Mutating a nanobody against a ribosomal protein S18 acetyltransferase

The target was the [ribosomal protein S18]-alanine N-acetyltransferase from Paracoccaceae, or possibly one domain of it: MMQPGVHVSAVPGCFAMGRLVLDELEILTVACAVEAQRRGLARQVMLSLFEPSAVLGARSVFLEVAADNVPALGLYKSLEFEQVGRRSGYYQRRDGTKCDALILRKSLT

The starting binder was a 114-residue nanobody: DVQLQESGGGLVQAGGSLRLSCAASGSIDSFRNMGWWRQAPGKEREFVARIYGGVYTELADSVKGRFTISIDSAENTLALQMNRLKPEDTAVYYCFAVDNSEYWGQGTQVTVSS

Modelled complex:
């Protein structure tokens, strides 16, 4: 029996939030406070979402990220995410310019 | 409250084709994740196809090369084109969609005779 819903993994200064539906975990947010920003903390909270989600039946993790978000892209590459798609001009910046969204996927199986 | 309604199921001979449609009561562009699962008698529901972010498609190995999933924004429908159908494809096919919640259709029967 499926257990849908939002799951949160947190340590002091950093958290990740994901939604588990069917066999998919979608990462909604990863946030770390400026004074607590370390690549190890963001990676830790993300990994702490993956394992319980896999036990509950998740086979894939998906997320969308701005193509110019270099720090996040580095984190996701270290977590073995791969780019599987791109949505042209998906994000609109305050200055009127647009930025693509990259769709990333990680297998949990 | 979103409602999904499948159509296009029926009886077809092996080797034939069917196109399933899933109409949504809300804007289909609001869903980040949509797809199809199926359930044969006496079996658990199994994944068939998904489309994520309107652009990334994934198909179960058993249907790769035969099925295609797509979104028709103008008709506000999700479609599953099923070609070269086999008796093993016989099942009730369910549309699903996800935004803040998950939604399922009532299912449409596909029967493939040999």
């Amino acid at each position: 029996m499926m257990q849908p819903g939002v799951h949160v993994s947190a340590v002091p200064g950093c958290f990740a939030m994901g939604r588990l539906v069917l066999d998919e975990l979608e990462i909604l947010t990863v946030a770390c406070a400026v004074e607590a920003q370390r690549r190890g903390l963001a990676r830790q909270v993300m990994l702490s979402l993956f394992e319980p989600s896999a036990v509950l039946g998740a086979r894939s993790v998906f997320l969308e990220v701005a193509a110019d978000n270099v720090p996040a892209l580095g984190l996701y590459k270290s977590l073995e995410f791969e780019q599987v798609g791109r949505r042209s001009g998906y994000y609109q910046r305050r200055d009127g310019t647009k930025c693509d969204a990259l769709i990333l996927r990680k297998s949990l199986t | 409250d979103v409602q999904l309604q499948e159509s296009g199921g029926g009886l077809v001979q092996a080797g034939g084709s069917l196109r399933l449609s899933c109409a949504a009561s809300g804007s289909i562009d609001s869903f980040r994740n949509m797809g199809w699962w199926r359930q044969a008698p006496g079996k658990e529901r199994e994944f068939v196809a998904r489309i994520y972010g309107g652009v990334y498609t994934e198909l179960a190995d058993s249907v790769k090369g035969r099925f295609t999933i797509s979104i028709d924004s103008a008709e506000n429908t999700l479609a599953l084109q099923m070609n070269r159908l086999k008796p093993e494809d016989t099942a009730v096919y369910y549309c699903f969609a996800v935004d803040n919640s998950e939604y399922w259709g009532q299912g449409t029967q596909v029967t493939v005779s040999s």

The site lay across the target's β-strands and an adjoining loop, with residues numbered sequentially along each chain, not by an antibody scheme. It offered an acidic stretch (Asp23, Glu24, Glu26, Glu64), two hydrophobic patches (Val21 and Leu22; Phe62, Val84 and Ile103), and Arg19, Arg87 and Arg105. The nanobody's CDR1 faced the acids, CDR2 spanned the acids and the Phe62 patch, and CDR3 and the framework covered Val21 and Leu22.

All structures and outcomes here were computed, not measured. Each mutant was made from the best design so far and compared with it.

E102A on the binder left predicted binding about level with the starting design. Glu102 in CDR3 had rested against the target's Val21, which alanine only grazed. That contact seemed to matter little, and the starting design stayed.

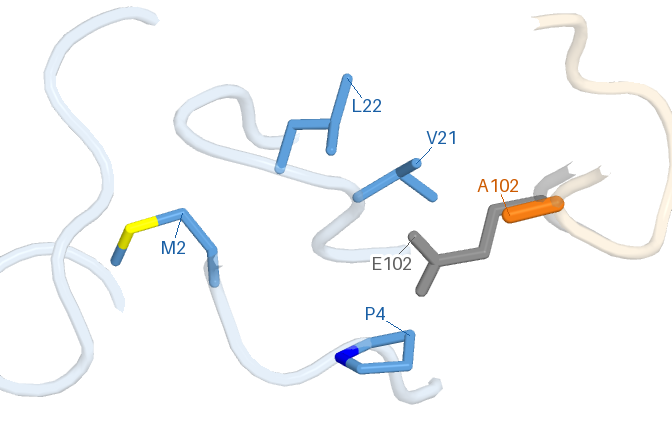
E102A beside the target's Val21 and Leu22, with the old side chain gray, the new one orange and target residues blue. Only one of the repeated predictions is pictured each time, with dashes for its possible hydrogen bonds; a bond that most other predictions lack is treated as absent in the text.

Under E58Y, predicted affinity for the target went down. Glu58 in CDR2 had formed a salt bridge with the target's Arg105, and the tyrosine mutant could not be placed reliably. Losing the charge pairing was a plausible cause, and the glutamate stayed.

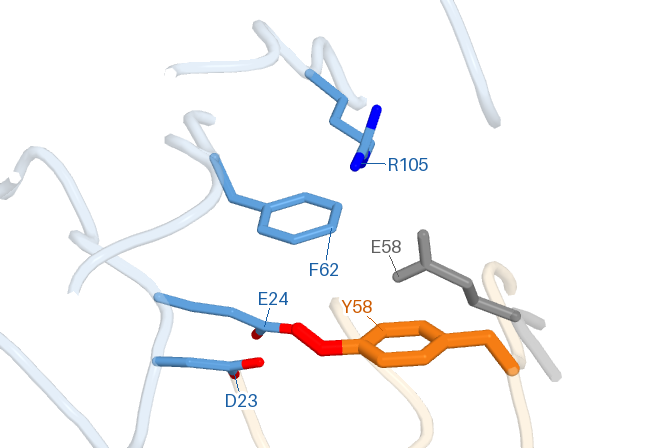
E58Y with the target's Asp23, Glu24, Phe62 and Arg105.

Once N33T + V98I + N100E were in the sequence, predicted affinity was higher. Thr33 in CDR1 kept the asparagine's hydrogen bond to the target's Glu24 and also nestled against it. In CDR3, Ile98 reached beyond the target's Val21 to Leu22, and Glu100 leaned on Arg19, which asparagine had only brushed, although the binder's Asp99 lost its backbone hydrogen bond to that arginine. Closer packing probably helped, but no single mutation could take the credit. All three were carried forward.

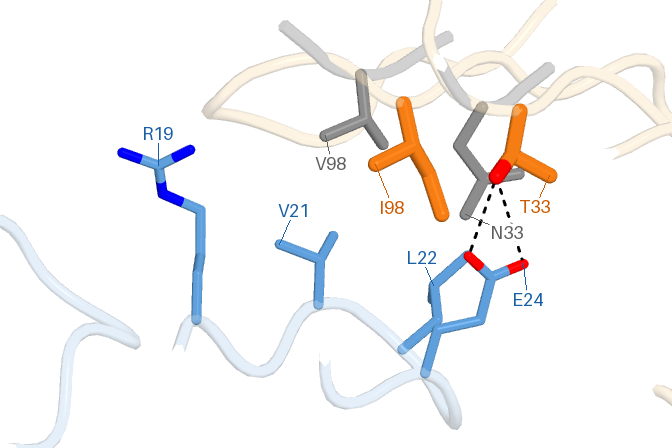
V98I and N33T with the target's Arg19, Val21, Leu22 and Glu24.

F96L on the binder raised predicted binding again. Leucine at the base of CDR3 touched the target's Leu22 just as phenylalanine had, and the framework's Trp37 gained contact with the target's Asp23. The smaller side chain may have let this target loop settle closer. Leu96 joined the best design so far.

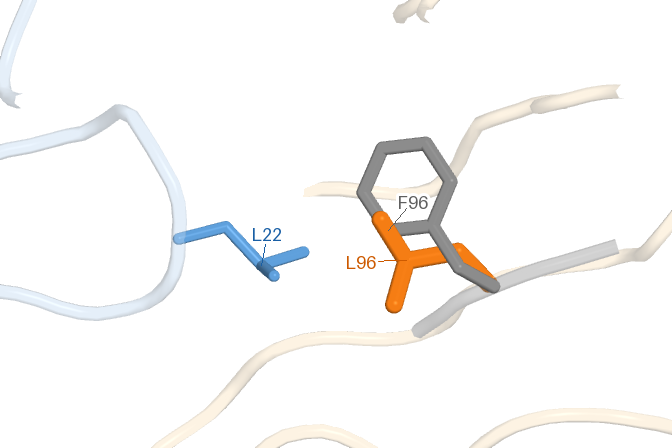
F96L beside the target's Leu22.

Under Y56H, predicted affinity fell sharply. Tyr56 in CDR2 had lain across the target's Phe62, Val84 and Arg105, whereas histidine reached only Val84. The binder shifted, its Tyr52 moved onto Val84 and Arg105, and its Gly53 lost a backbone hydrogen bond to the target's Arg87. The smaller, more polar ring apparently could not cover this patch, so tyrosine stayed.

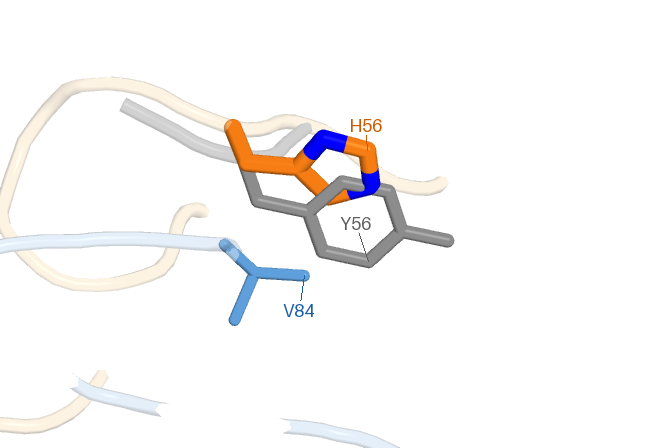
Y56H near the target's Val84, with the old binder laid onto the new pose.

With E100N in the sequence, predicted affinity was essentially unchanged. The restored asparagine kept contact with the target's Arg19 and added a hydrogen bond to it. A negative charge seemed unnecessary here, which pointed to Thr33, Ile98 or both for the triple mutant's gain. Glu100 was retained.

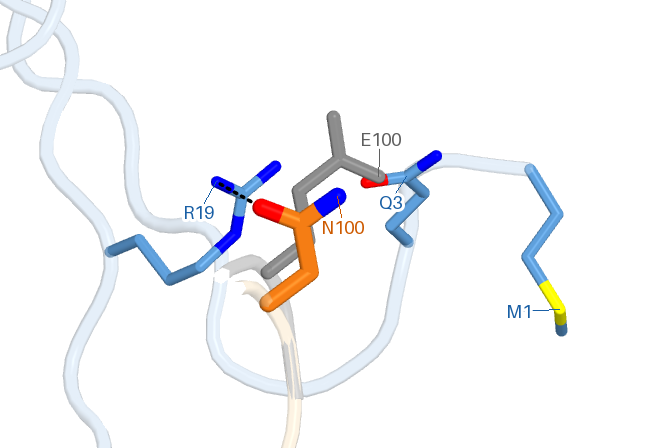
E100N with the target's Met1, Gln3 and Arg19.

T33K on the binder brought predicted binding far down. Lysine traded threonine's snug, hydrogen-bonded contact with the target's Glu24 for a salt bridge, but the pose moved. The binder's Arg32 lost the salt bridge it had by then formed with Glu24, and the binder's Glu58 came close to that same acid. The long lysine probably disrupted a better arrangement, and it was dropped.

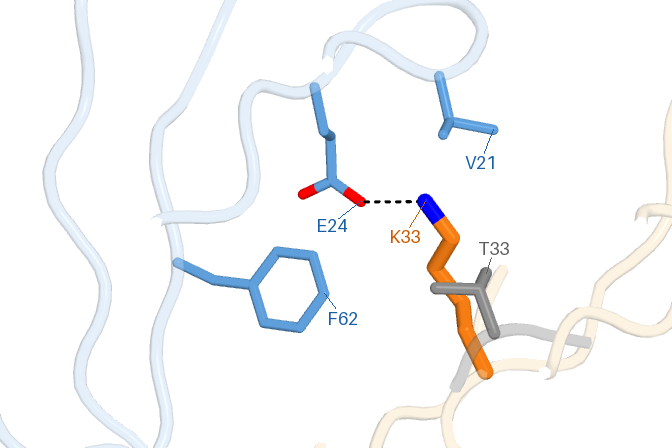
T33K with the target's Val21, Glu24 and Phe62.

Under R32H + S101G + E102Q, predicted affinity dropped steeply. Arg32 in CDR1 had made salt bridges to the target's Glu24 and Glu26 and a hydrogen bond to the Glu24 backbone, whereas histidine held only Glu26. In CDR3, position 101 still skimmed the target's Val21 and position 102 still touched Leu22. The lost arginine was the likeliest cause, though it was not isolated, and none of the three was kept.

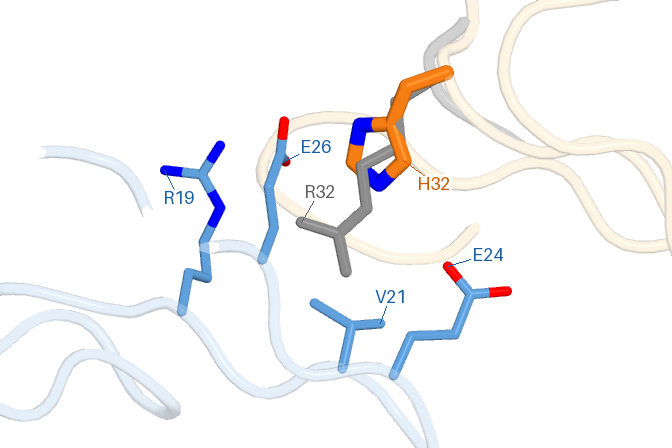
R32H with the target's Arg19, Val21, Glu24 and Glu26.

Once S101G was introduced alone, predicted affinity stayed about the same. Serine and glycine both made only glancing contact with the target's Val21, so this mutation was unlikely to explain the preceding loss. Ser101 remained.

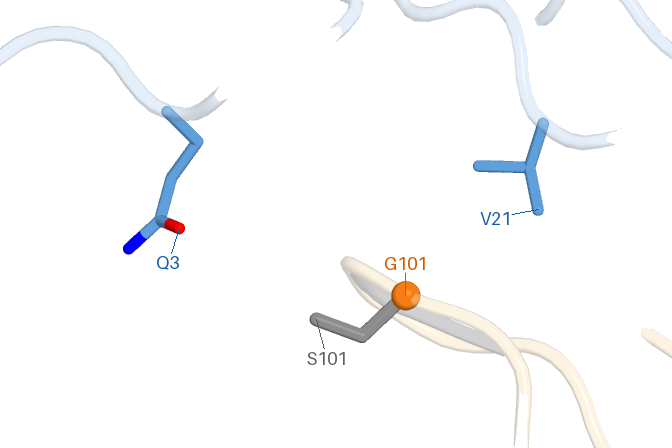
S101G near the target's Gln3 and Val21.

Y52R on the binder cut predicted binding heavily. Tyr52 in CDR2 had sat against the target's Phe62 and Ile103. Arginine kept Phe62 and formed salt bridges with Glu26 and Glu64, but let go of Ile103, while the binder's Arg32 lost its bridge to Glu24. The new charge pairs apparently could not repay those losses, and tyrosine stayed.

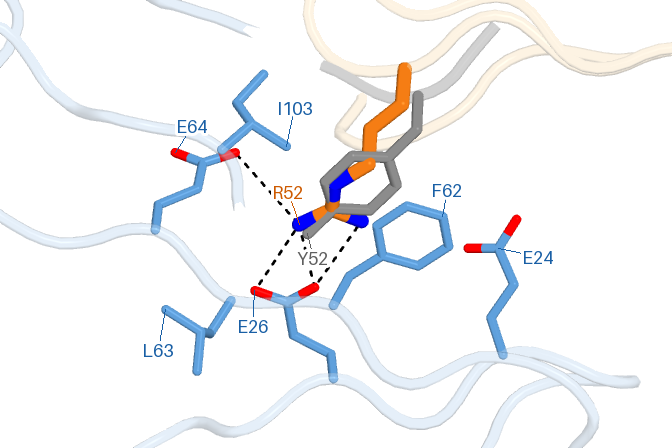
Y52R with the target's Glu26, Phe62, Glu64 and Ile103.

Under V55Y, predicted affinity went down a long way. Like valine, tyrosine at this CDR2 position touched the target's Ile103, and it added contact with Gly85 and a hydrogen bond to the Arg86 backbone. Elsewhere, the binder's Trp37 came away from the target's Asp23. These contacts did not readily explain so large a loss, and the mutant was set aside.

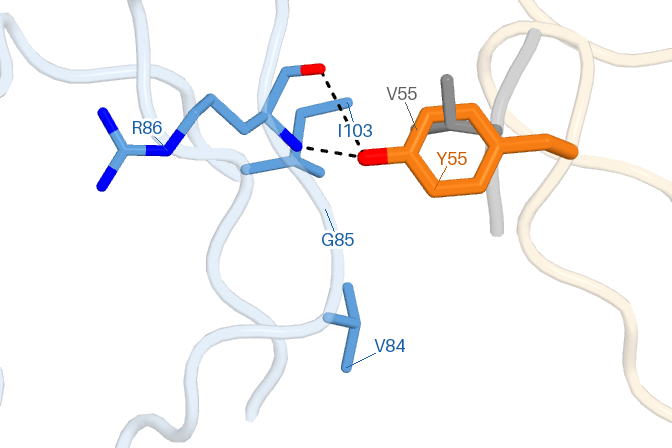
V55Y with the target's Val84, Gly85, Arg86 and Ile103.

Once Y52F was in place, predicted affinity was lower. Phenylalanine kept the target's Phe62 but, like arginine, lost Ile103. Tyrosine's hydroxyl may have helped seat the ring, having hydrogen-bonded to the target's Glu26 in the starting design. Tyr52 was retained.

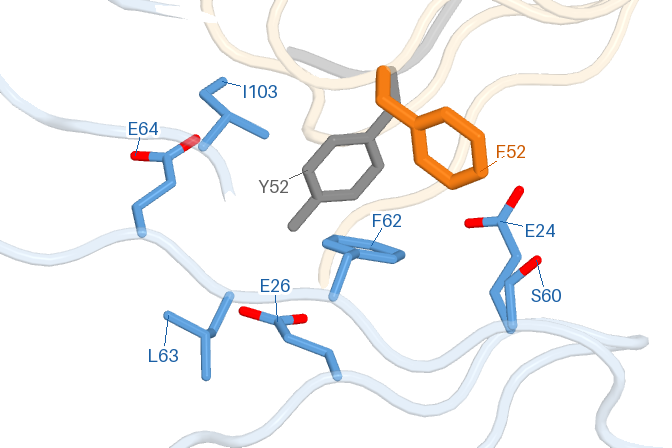
Y52F with the target's Glu26, Phe62, Glu64 and Ile103.

T33N + V55S + D99W on the binder weakened predicted binding greatly. Asn33 kept the hydrogen bond to the target's Glu24 without threonine's close fit, and Ser55 left Ile103 and only brushed Val84. Position 99 in CDR3 had no lasting target contact before or after. The pose shifted, breaking the binder's Arg32 bridge to Glu24 and bringing its Arg50 near the target's like-charged Arg59. The blame could not be divided, and all three were discarded.

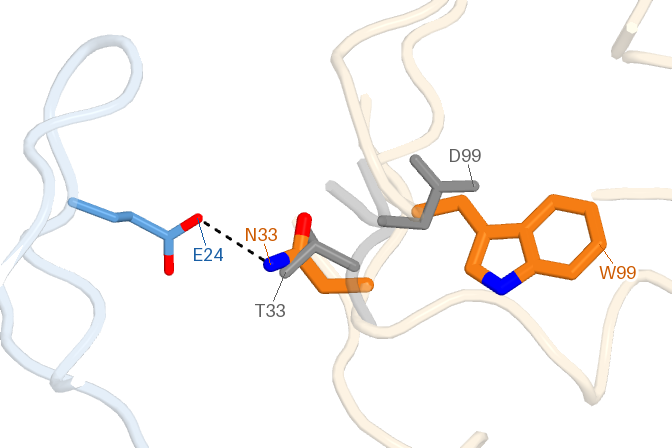
T33N and D99W, with the target's Glu24 drawn and the old binder laid onto the new pose.

Under I98F + E100P + S101P, predicted affinity fell markedly. Phe98 kept the target's Val21 and reached Phe62, but Pro100 only grazed Arg19 and Glu26, and Pro101 made no steady contact. The binder moved, losing its Gly53 hydrogen bond to Arg87 and its Glu102 contact with Leu22. The bulkier ring or the stiff prolines may have reshaped CDR3, and the set was dropped.

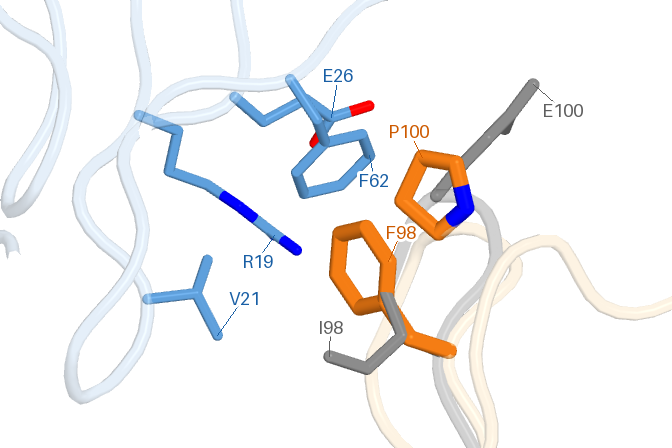
I98F and E100P with the target's Arg19, Val21, Glu26 and Phe62, the old binder laid onto the new pose.

With R32F in the sequence, predicted affinity was much lower. Phenylalanine could not replace arginine's salt bridges to the target's Glu24 and Glu26, and no dependable pose emerged. A nonpolar ring presumably suited these acids poorly, so arginine stayed.

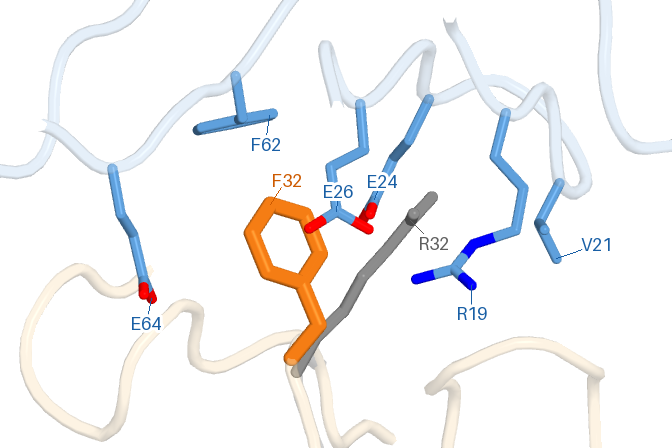
R32F with the target's Arg19, Glu24, Glu26 and Glu64.

V55D on the binder lowered predicted binding. Aspartate gave up valine's contact with the target's Ile103 and found no stable partner. The pose shifted and the binder's Thr33 lost Glu24, although its Ser30 gained a backbone hydrogen bond to the target's Arg87. Taken with the tyrosine result, this suggested a preference for a compact hydrophobic residue, and Val55 stayed.

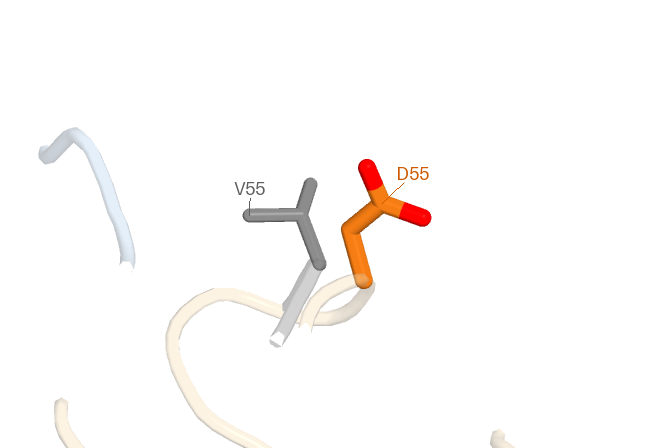
V55D with the old binder laid onto the new pose and no target residue close enough to draw.

Under R32I, predicted affinity plunged. Arginine's links to the target's Glu24 and Glu26 were again removed, and the binder's placement again became uncertain. Aliphatic and aromatic replacements had fared alike, suggesting that charge and reach mattered here. Arg32 was kept.

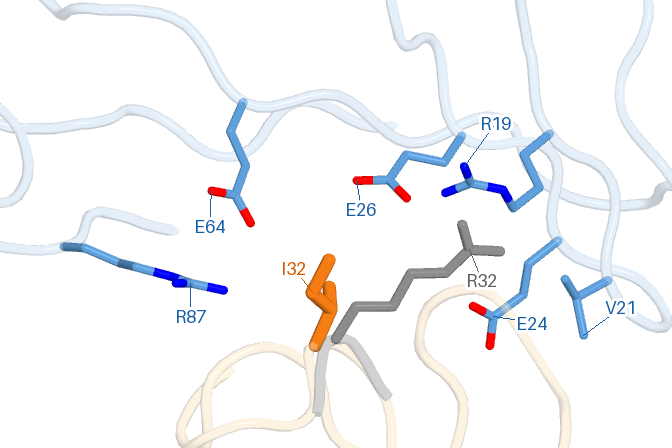
R32I with the target's Arg19, Glu24, Glu26 and Glu64, the mutant laid onto the earlier design's pose.

Once R50I was in the sequence, predicted affinity was far lower. Arg50 in CDR2 had formed salt bridges with the target's Asp23 and Glu24, and the isoleucine mutant gave no trustworthy pose. This arginine appeared to be another anchor on the acidic stretch, and it stayed.

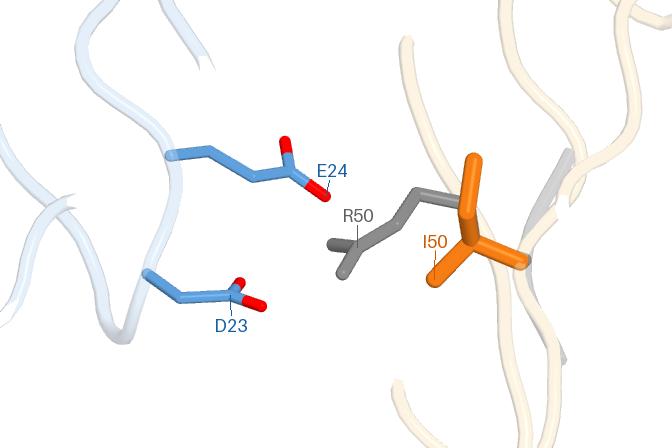
R50I with the target's Asp23 and Glu24, the mutant laid onto the earlier design's pose.

G53R on the binder improved predicted binding. Glycine in CDR2 had offered a backbone hydrogen bond to the target's Arg87. Arginine instead lay along Glu64 and formed salt bridges with it and Glu26, apparently outweighing its closeness to the positive Arg87. The binder's Arg32 also gained a hydrogen bond to the target's Arg19 backbone, and its Ile98 regained Leu22. Y52R had reached the same acids, but here the tyrosine stayed in place. Arg53 was carried forward.

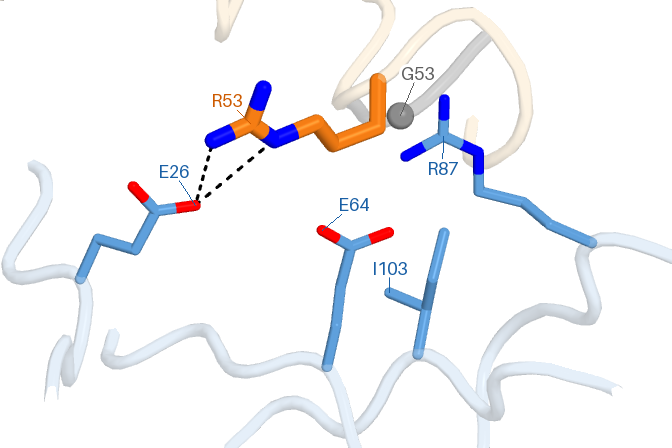
G53R with the target's Glu26, Glu64, Arg87 and Ile103.

The best design overall carried N33T + G53R + F96L + V98I + N100E, with a confidently modelled interface and predicted binding far better than at the start: DVQLQESGGGLVQAGGSLRLSCAASGSIDSFRTMGWWRQAPGKEREFVARIYRGVYTELADSVKGRFTISIDSAENTLALQMNRLKPEDTAVYYCLAIDESEYWGQGTQVTVSS

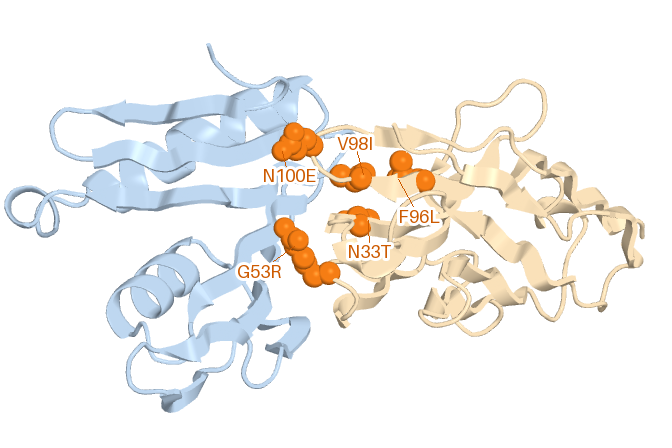
The final complex, with the target pale blue, the binder pale orange and side chains that differ from the start as orange spheres.

The predictions favored arginines at binder positions 32, 50 and 53 to meet the target's Asp23, Glu24, Glu26 and Glu64, with a small hydrogen-bonding residue such as Thr33 among them. On the target's Phe62, Val84 and Ile103 patch, they favored tyrosines at 52 and 56 and a compact valine at 55, with Glu58 pairing with the neighboring Arg105. Around the target's Val21 and Leu22, the preferred design used Leu96 and Ile98 alongside the framework's Trp37 and Trp104. Binder positions 100 to 102 tolerated the single mutations tried.

The changes to avoid, by these predictions, were hydrophobic replacements for Arg32 or Arg50, smaller rings at 52 or 56, bulk or negative charge at 55, tyrosine at 58, and possibly prolines in CDR3. Extra positive charge was disfavored at 33 and 52, where it disturbed existing contacts, and favored at 53, where it reached the acids without displacing a side chain.